Mutating a nanobody against PqqD

The target is the bacterial pyrroloquinoline quinone biosynthesis protein PqqD.

Target sequence: MEPTDLKDLTFSKKEDFVTREIAGETIIVPIRKQAGDLESIYTLNELGTTIWGMIDGKTKVSKIIEAIHENYNTSRENAARDVVEFLQSLEEARLIQSSK

Starting nanobody, numbered sequentially rather than by an antibody scheme: QVQLQESGGGLVQAGGSLRLSCTTSGRTSDIHAVSWFRQAPGEEREFVGAITRSSGITYYADSVKGRFTISRDNAKNTFYLQMNSLKTEDTAVYYCAANTGKMYTLRAESYDYWGQGTQVTVSS

The two are predicted to dock like this:
């Protein structure tokens, strides 16, 4: 039995970003970047914004997947893929970090 | 599964205006954002501006701020680039590109689908 799999992990947001939500979408801007540096801005669609809002250092990935499955017209398998791929993208962009 | 087609390019005198259209088809509900890029001969592709499909949030390169406006008509699956106060340095092939992900940036690699381009020529 794997003692830890991805679904048991939690993630927290890194603190070197400012976020702003507009019309259900999220804009993420690094604090140490100049305001005119458009290449450093990340924008999340509505689904990305929903998942981003659940990244709080406490909510397990399995619970995020369950929430997406329950609140969207999608299978649990699709929800898992969407959540996992998105979390990986955020981690690659250094916007979040894993916690246990 | 998204196709894009630019139109509206042509020859215009400096100081004039031109409106480009980007018509999208296929799985257009998957589009998160559409961006305009341009490329002059012998130069690298340059970001011009972007708009999010759902919320209409816009971004512009410093070189075009105040002169260009991006808009969309979701009912027609069409995005527009209104170019005013055109300069000879705006001469380029203009491309529209679409991002279909949950997260997007303004870098070209965030866009999986590209149009064929339309020529804009600004004469003095």
């Amino acid at each position: 039995m794997e003692p830890t799999d991805l679904k048991d992990l939690t993630f927290s947001k890194k603190e070197d970003f400012v976020t702003r939500e507009i019309a259900g979408e999220t804009i993420i801007v690094p604090i140490r970047k100049q305001a005119g540096d458009l290449e450093s801005i990340y924008t999340l669609n509505e689904l990305g914004t929903t998942i981003w809002g659940m990244i709080d250092g406490k909510t397990k990935v399995s619970k995020i997947i369950e929430a997406i499955h329950e609140n969207y017209n999608t299978s649990r398998e699709n929800a898992a893929r969407d959540v996992v791929e998105f979390l990986q993208s955020l981690e690659e962009a250094r916007l979040i970090q894993s916690s246990k | 599964q998204v196709q894009l087609q630019e139109s509206g390019g042509g020859l215009v005198q400096a100081g004039g205006s031109l409106r480009l259209s980007c018509t999208t088809s296929g799985r257009t509900s998957d589009i998160h954002a559409v961006s305009w890029f341009r490329q002059a001969p012998g130069e690298e592709r340059e970001f011009v501006g972007a708009i999010t499909r759902s919320s209409g949030i816009t971004y512009y390169a410093d070189s075009v701020k105040g002169r260009f406006t991006i808009s969309r008509d979701n009912a027609k699956n069409t995005f527009y680039l209104q170019m005013n106060s055109l300069k000879t340095e705006d001469t380029a092939v203009y491309y529209c590109a679409a991002n279909t992900g949950k997260m997007y940036t303004l870098r070209a690699e965030s866009y999986d689908y590209w149009g064929q381009g339309t020529q804009v020529t600004v004469s003095s």

Nothing here is measured; every structure and every outcome is a computed prediction.

Trial 1. Problem: How would you describe the impact of S55H+R107D on binding? Solution: Negative, the prediction says. In the starting binder, S55 in CDR2 hydrogen-bonds to target E25, while R107 in CDR3 rests against target E39 and bonds to its backbone. The variant cannot be placed reliably, so its contacts are unknown, although an aspartate near E39 could well be repelled. The starting design remains the template, meaning the best design so far.

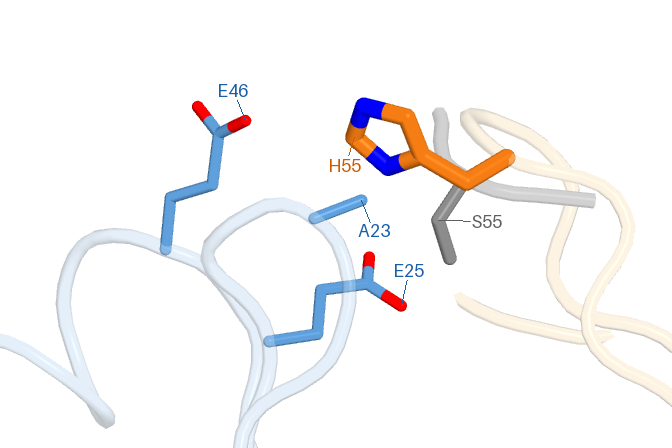
S55H near target A23, E25 and E46, with the old side chain gray, the new one orange and target residues blue. Here and below, any dashes link polar atoms that lie close in one sampled model; the text follows the consensus of the predictions, so the two can differ.

Trial 2. Problem: Compared with the template, does the G101I version have improved binding? Solution: No, predicted binding declines sharply. The binder's G101, in CDR3, only grazes target N45, and with isoleucine there the model finds no convincing arrangement. A bulky, branched residue may disturb a loop shape that glycine allows. The template stands.

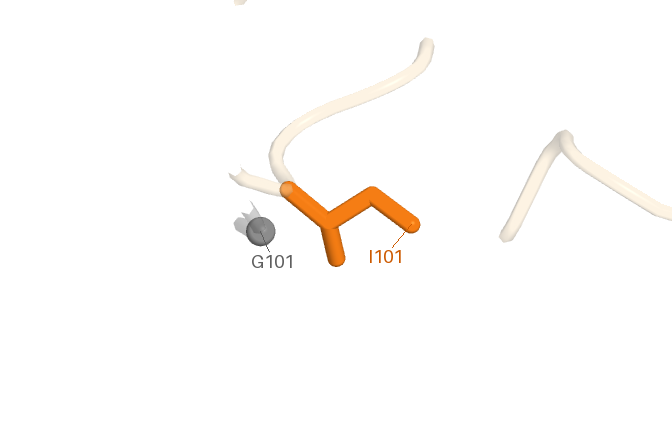
G101I, with no target residue close enough to be drawn.

Trial 3. Problem: Does the I57F variant bind more tightly than the template does? Solution: No, it is predicted to bind less tightly. The binder's I57, in CDR2, lies against target strand residues I22 and I27, and phenylalanine meets the same pair. Both side chains are hydrophobic, and the contacts do not explain the decline. I57 stays.

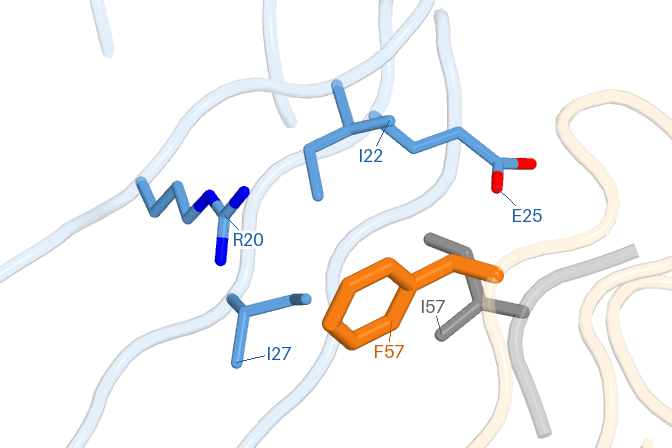
I57F beside target R20, I22, E25 and I27.

Trial 4. Problem: Does K102M weaken or strengthen binding? Solution: It strengthens predicted binding. The binder's K102, in CDR3, forms a salt bridge with target D82 and lies against N45, L47, D82 and F86. Methionine gives up the salt bridge, keeps those neighbours and the backbone hydrogen bond to N45, and adds target G48. This partly hydrophobic site along the target's helices seems to value nonpolar packing above a charge pair. K102M enters the template.

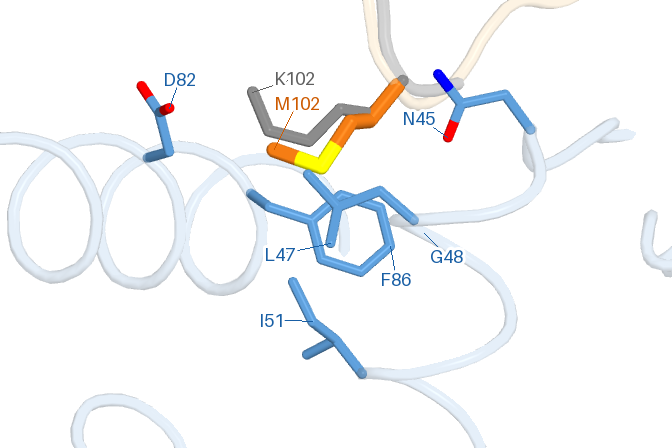
K102M among target N45, L47, G48, I51, D82 and F86.

Trial 5. Problem: Can you say whether H32F+G101N hurts or helps binding? Solution: It helps greatly in the model. The template's H32, in CDR1, touches only target N45, whereas phenylalanine spreads across T43, L44 and N45. Binder N101, like the glycine before it, merely brushes N45. Elsewhere, binder T52 and I57 gain contact with target E25, and binder M103 with target L90. The broader reach of the ring is a plausible cause, but this trial cannot divide the credit. Both mutations are carried forward.

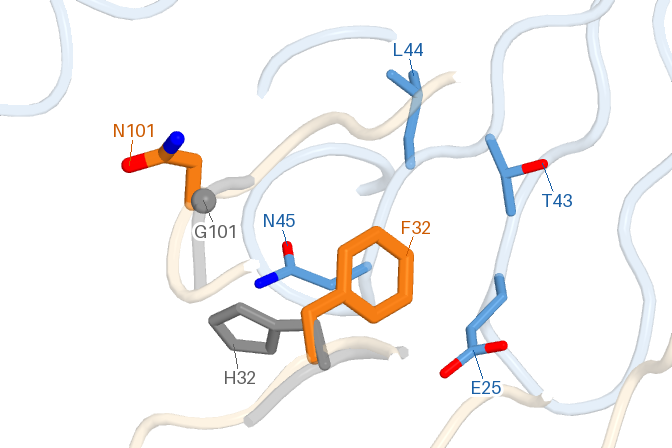
H32F+G101N with target E25, T43, L44 and N45.

Trial 6. Problem: Does S54R+Y104N make the binder–target association less stable? Solution: Yes, the modelled association becomes far less stable. In CDR2, binder position 54 trades a faint contact with target E25 for a salt bridge to E46. In CDR3, N104 keeps the backbone pairing with target T43 and adds another hydrogen bond, but loses tyrosine's packing there. Binder T52, Y59 and M102 also lose contacts with target E25, T43 and I51, respectively, suggesting a wider loosening. Neither mutation is kept.

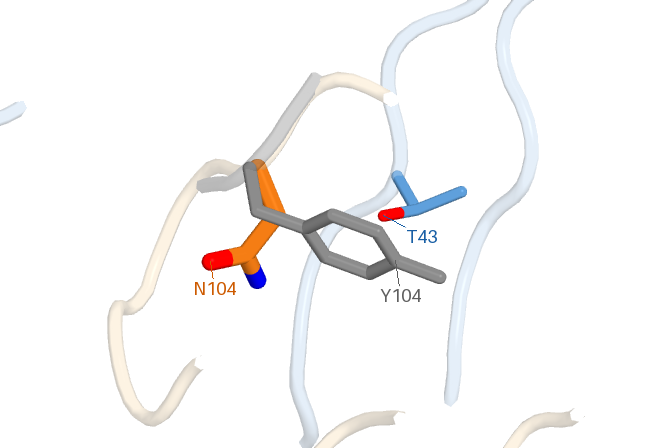
Y104N beside target T43.

Trial 7. Problem: How would you describe the impact of M103D+T105L on binding? Solution: Strongly negative, as computed. In the template's CDR3, M103 nestles among target Y42, L44, S89 and L90, and T105 leans on Y42. The variant has no dependable placement. Burying a charge in so hydrophobic a patch is probably costly, although the larger leucine may contribute too. The template is unchanged.

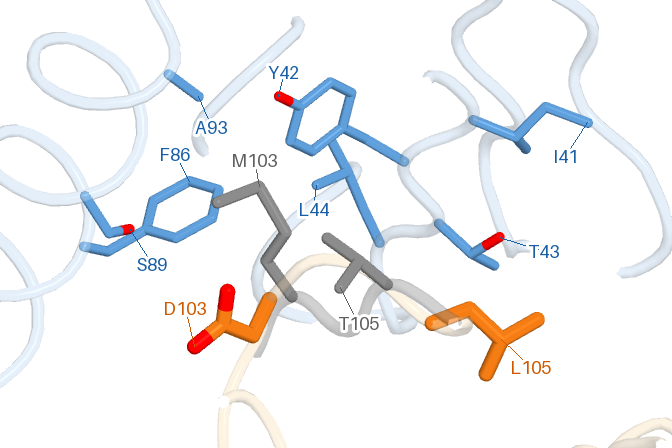
M103D+T105L laid onto the template's pose, near target Y42, L44, F86 and S89.

Trial 8. Problem: Set beside the template, does the S55Y+T105D version have improved binding? Solution: No, predicted binding falls steeply. Binder Y55 replaces serine's hydrogen bond to target E25 with packing against A23 and E25 and a bond to E46. Binder D105 still meets target Y42. However, binder Y59 leaves target I41, and binder R107 loses its bond to the target's E39 backbone. Either the added bulk or the added charge might unsettle the fit, and both are discarded.

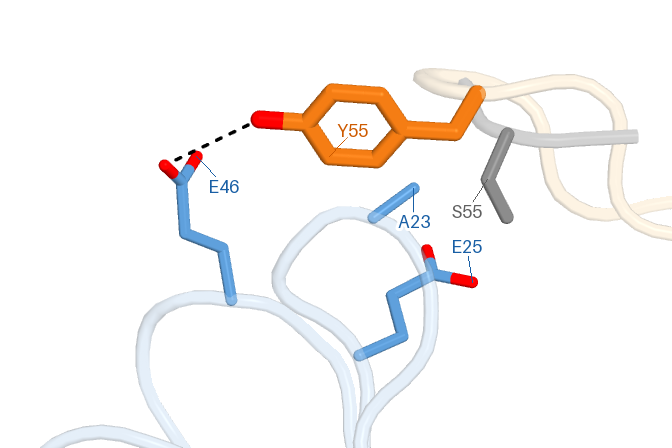
S55Y near target A23, E25 and E46.

Trial 9. Problem: Does the variant with S54R alone bind more tightly than the template does? Solution: No, it is expected to bind about as tightly. Binder R54 again swaps a glancing contact with target E25 for a salt bridge to E46, with no net benefit, so S54 stays. This points to Y104N as the damaging mutation in trial 6, perhaps because an extra hydrogen bond cannot replace the ring's packing.

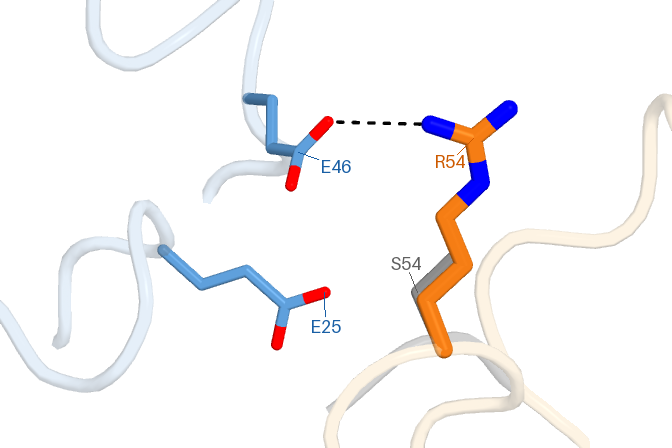
S54R with target E25 and E46.

Trial 10. Problem: Does M102S weaken or strengthen binding? Solution: It greatly weakens predicted binding. The template's M102 reaches target N45, L47, G48, I51, D82 and F86. Serine retains the backbone bond to N45 and adds a second hydrogen bond to it, but its packing shrinks to F86 alone. So short a side chain presumably leaves the site largely empty. M102 stays.

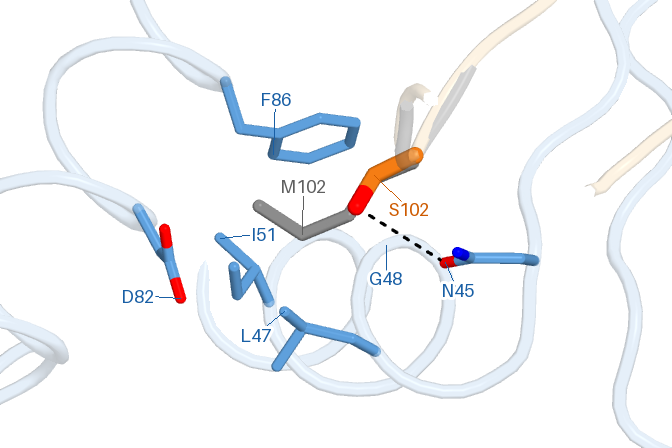
M102S among target N45, L47, G48, I51, D82 and F86.

Trial 11. Problem: Would you say F32R hurts or helps binding? Solution: It hurts badly, by the prediction. The binder's F32 covers target T43, L44 and N45, and with arginine in its place no trustworthy complex emerges. A flexible, charged side chain is probably a poor substitute for a flat, nonpolar ring on this stretch. The template keeps F32.

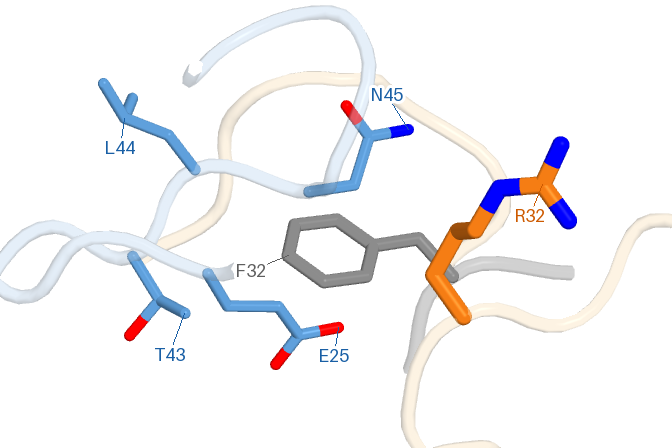
F32R near target E25, T43, L44 and N45.

Trial 12. Problem: Does N101G+T105S make the association less stable? Solution: No, computed stability is about the same. Binder position 101 still skims target N45, and serine at 105 meets target Y42 as threonine does. Unless the two effects cancel, neither asparagine's side chain nor threonine's methyl group matters much, which suggests that H32F supplies most of the gain in trial 5. The template stays as it is.

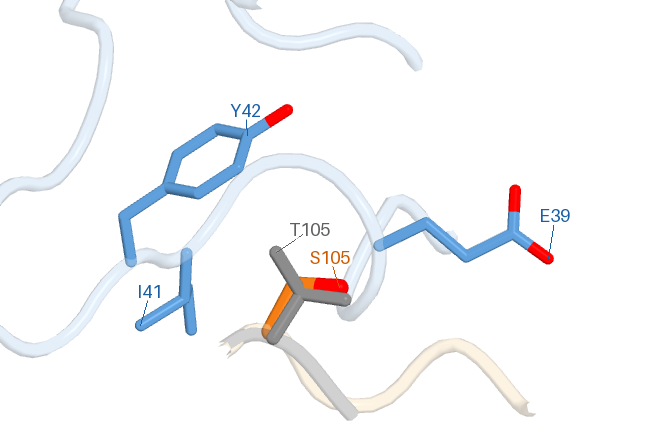
T105S beside target E39, I41 and Y42.

Trial 13. Problem: How would you describe the impact of I57T on binding? Solution: Negligible, the model suggests. The template's I57 now lies against target I22 and E25, while the smaller, more polar threonine scarcely reaches E25. Hydrogen bonds from binder T52 to target E25 and from binder R107 to target E39 also disappear. These contacts appear dispensable here, but with nothing gained the mutation is not kept.

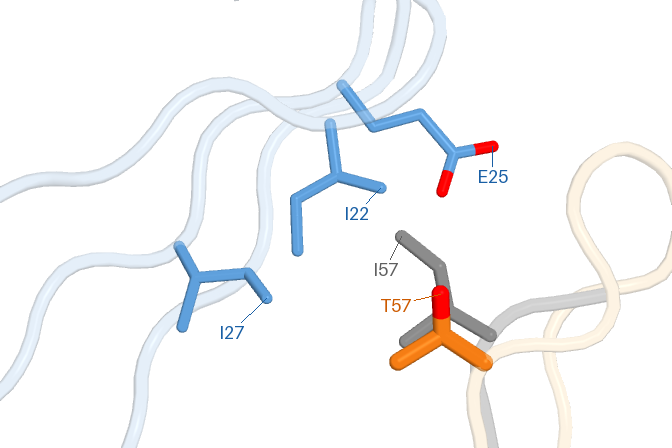
I57T near target I22, E25 and I27.

Trial 14. Problem: Compared with the template, does the I57R+T105S version have improved binding? Solution: Yes, predicted binding improves. Binder position 57 shifts from target I22 and E25 to I27, while S105 stays against target Y42. Target E25 gains a hydrogen bond from binder S54 and loses its contacts with binder T52. Arginine may suit this spot by offering both a long stem for packing and a positive charge in an acidic neighbourhood, though no salt bridge appears and neither mutation is tested alone. Both enter the template.

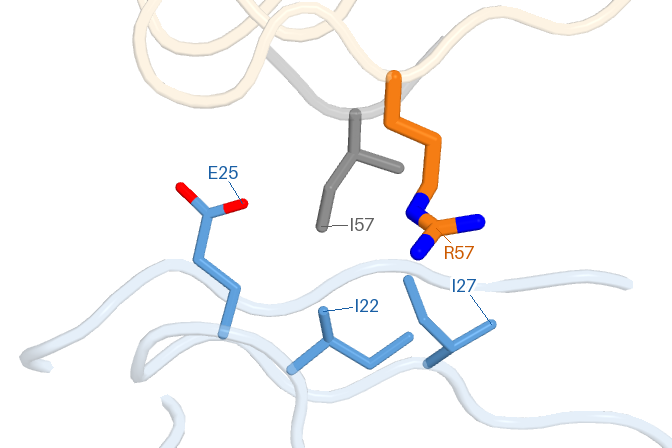
I57R near target I22, E25 and I27.

Trial 15. Problem: Does the F32H+M102I variant bind more tightly than the template does? Solution: No, far less tightly in the model. Binder H32 hydrogen-bonds to target N45 but lets go of T43 and L44. Binder I102 holds target N45, L47 and F86 but misses G48, I51 and D82, probably because its branched side chain is shorter than methionine's. Binder S55 also loses its bond to target E25. New contacts from binder Y59 to target L38 and binder M103 to target F86 evidently do not compensate. Either mutation could be responsible, and neither is kept.

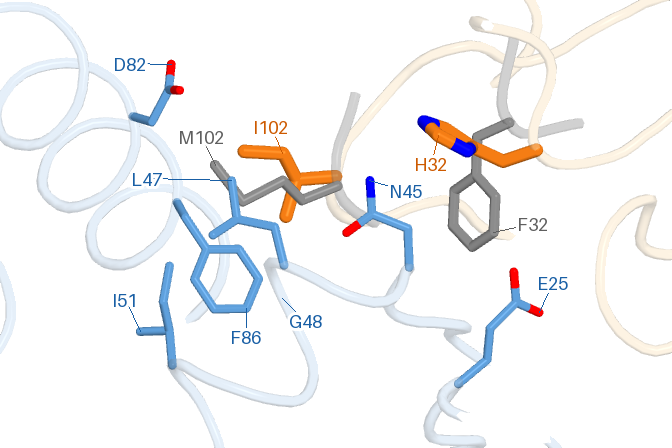
F32H+M102I with target N45, L47, G48, I51, D82 and F86.

Trial 16. Problem: Does Y104A+R107G weaken or strengthen binding? Solution: It weakens predicted binding. Binder A104 preserves the backbone pairing with target T43 and adds a backbone hydrogen bond, but lacks the ring's packing. Glycine at binder position 107 gives up arginine's hold on target E39 and its hydrogen bond to Y42. Elsewhere, binder Y59 gains contact with target T43, and binder S54 loses its bond to target E25. Both missing side chains may contribute to the loss, and the template stands.

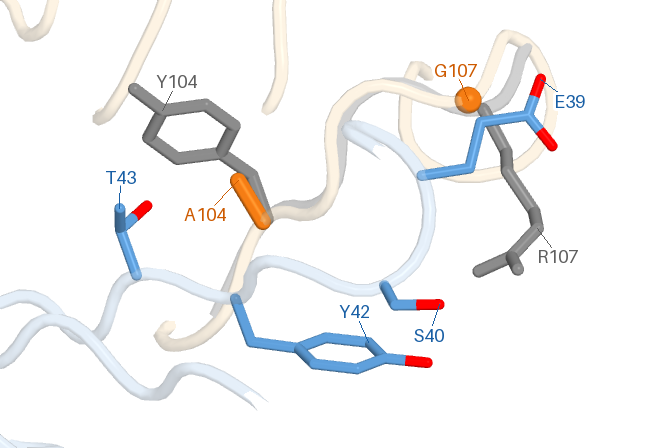
Y104A+R107G with target E39, S40, Y42 and T43.

The best design overall is the template from trial 14, which carries H32F+I57R+G101N+K102M+T105S. Its interface is modelled with confidence, and it is predicted to bind far better than the starting nanobody.

Final sequence: QVQLQESGGGLVQAGGSLRLSCTTSGRTSDIFAVSWFRQAPGEEREFVGAITRSSGRTYYADSVKGRFTISRDNAKNTFYLQMNSLKTEDTAVYYCAANTNMMYSLRAESYDYWGQGTQVTVSS

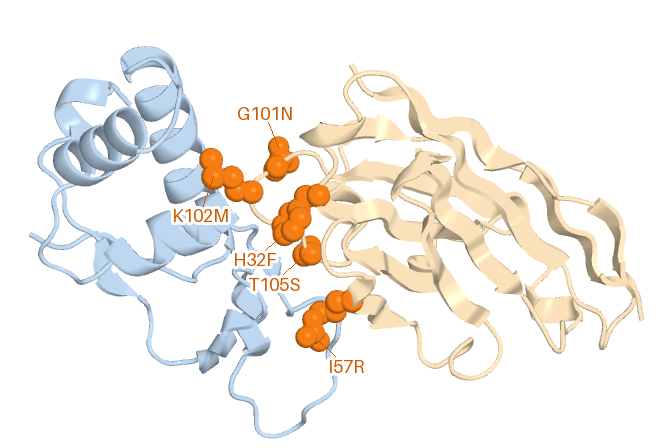
The whole final complex, with the target pale blue, the binder pale orange and the side chains that differ from the start as orange spheres.

What, then, does PqqD want from a binder? The predictions favor nonpolar packing built around a CDR3 whose backbone, at positions 102 and 104, pairs with target N45 and T43. Binder position 102 does best with long, unbranched methionine reaching toward target L47, I51 and F86. Beside it, binder M103 covers target Y42, L44 and L90, while aromatic rings at binder positions 32 and 104 lie along the target's T43 to N45 stretch.

Around that core, the favored binder has small serines at 54 and 55 bonding to target E25, R57 against target I27, S105 against target Y42, and R107 holding target E39 and Y42. Binder F47 and L106 on target L38, and binder Y59 on target I41, complete the interface, but their alternatives are untested.

The predictions argue against isoleucine at binder position 101, phenylalanine at 57, arginine at 32, serine at 102 and asparagine at 104. Aspartate at 103, 105 or 107 and rings at 55 are also suspect, though seen only in paired mutations. Above all, they discourage giving up core packing for an extra hydrogen bond or salt bridge.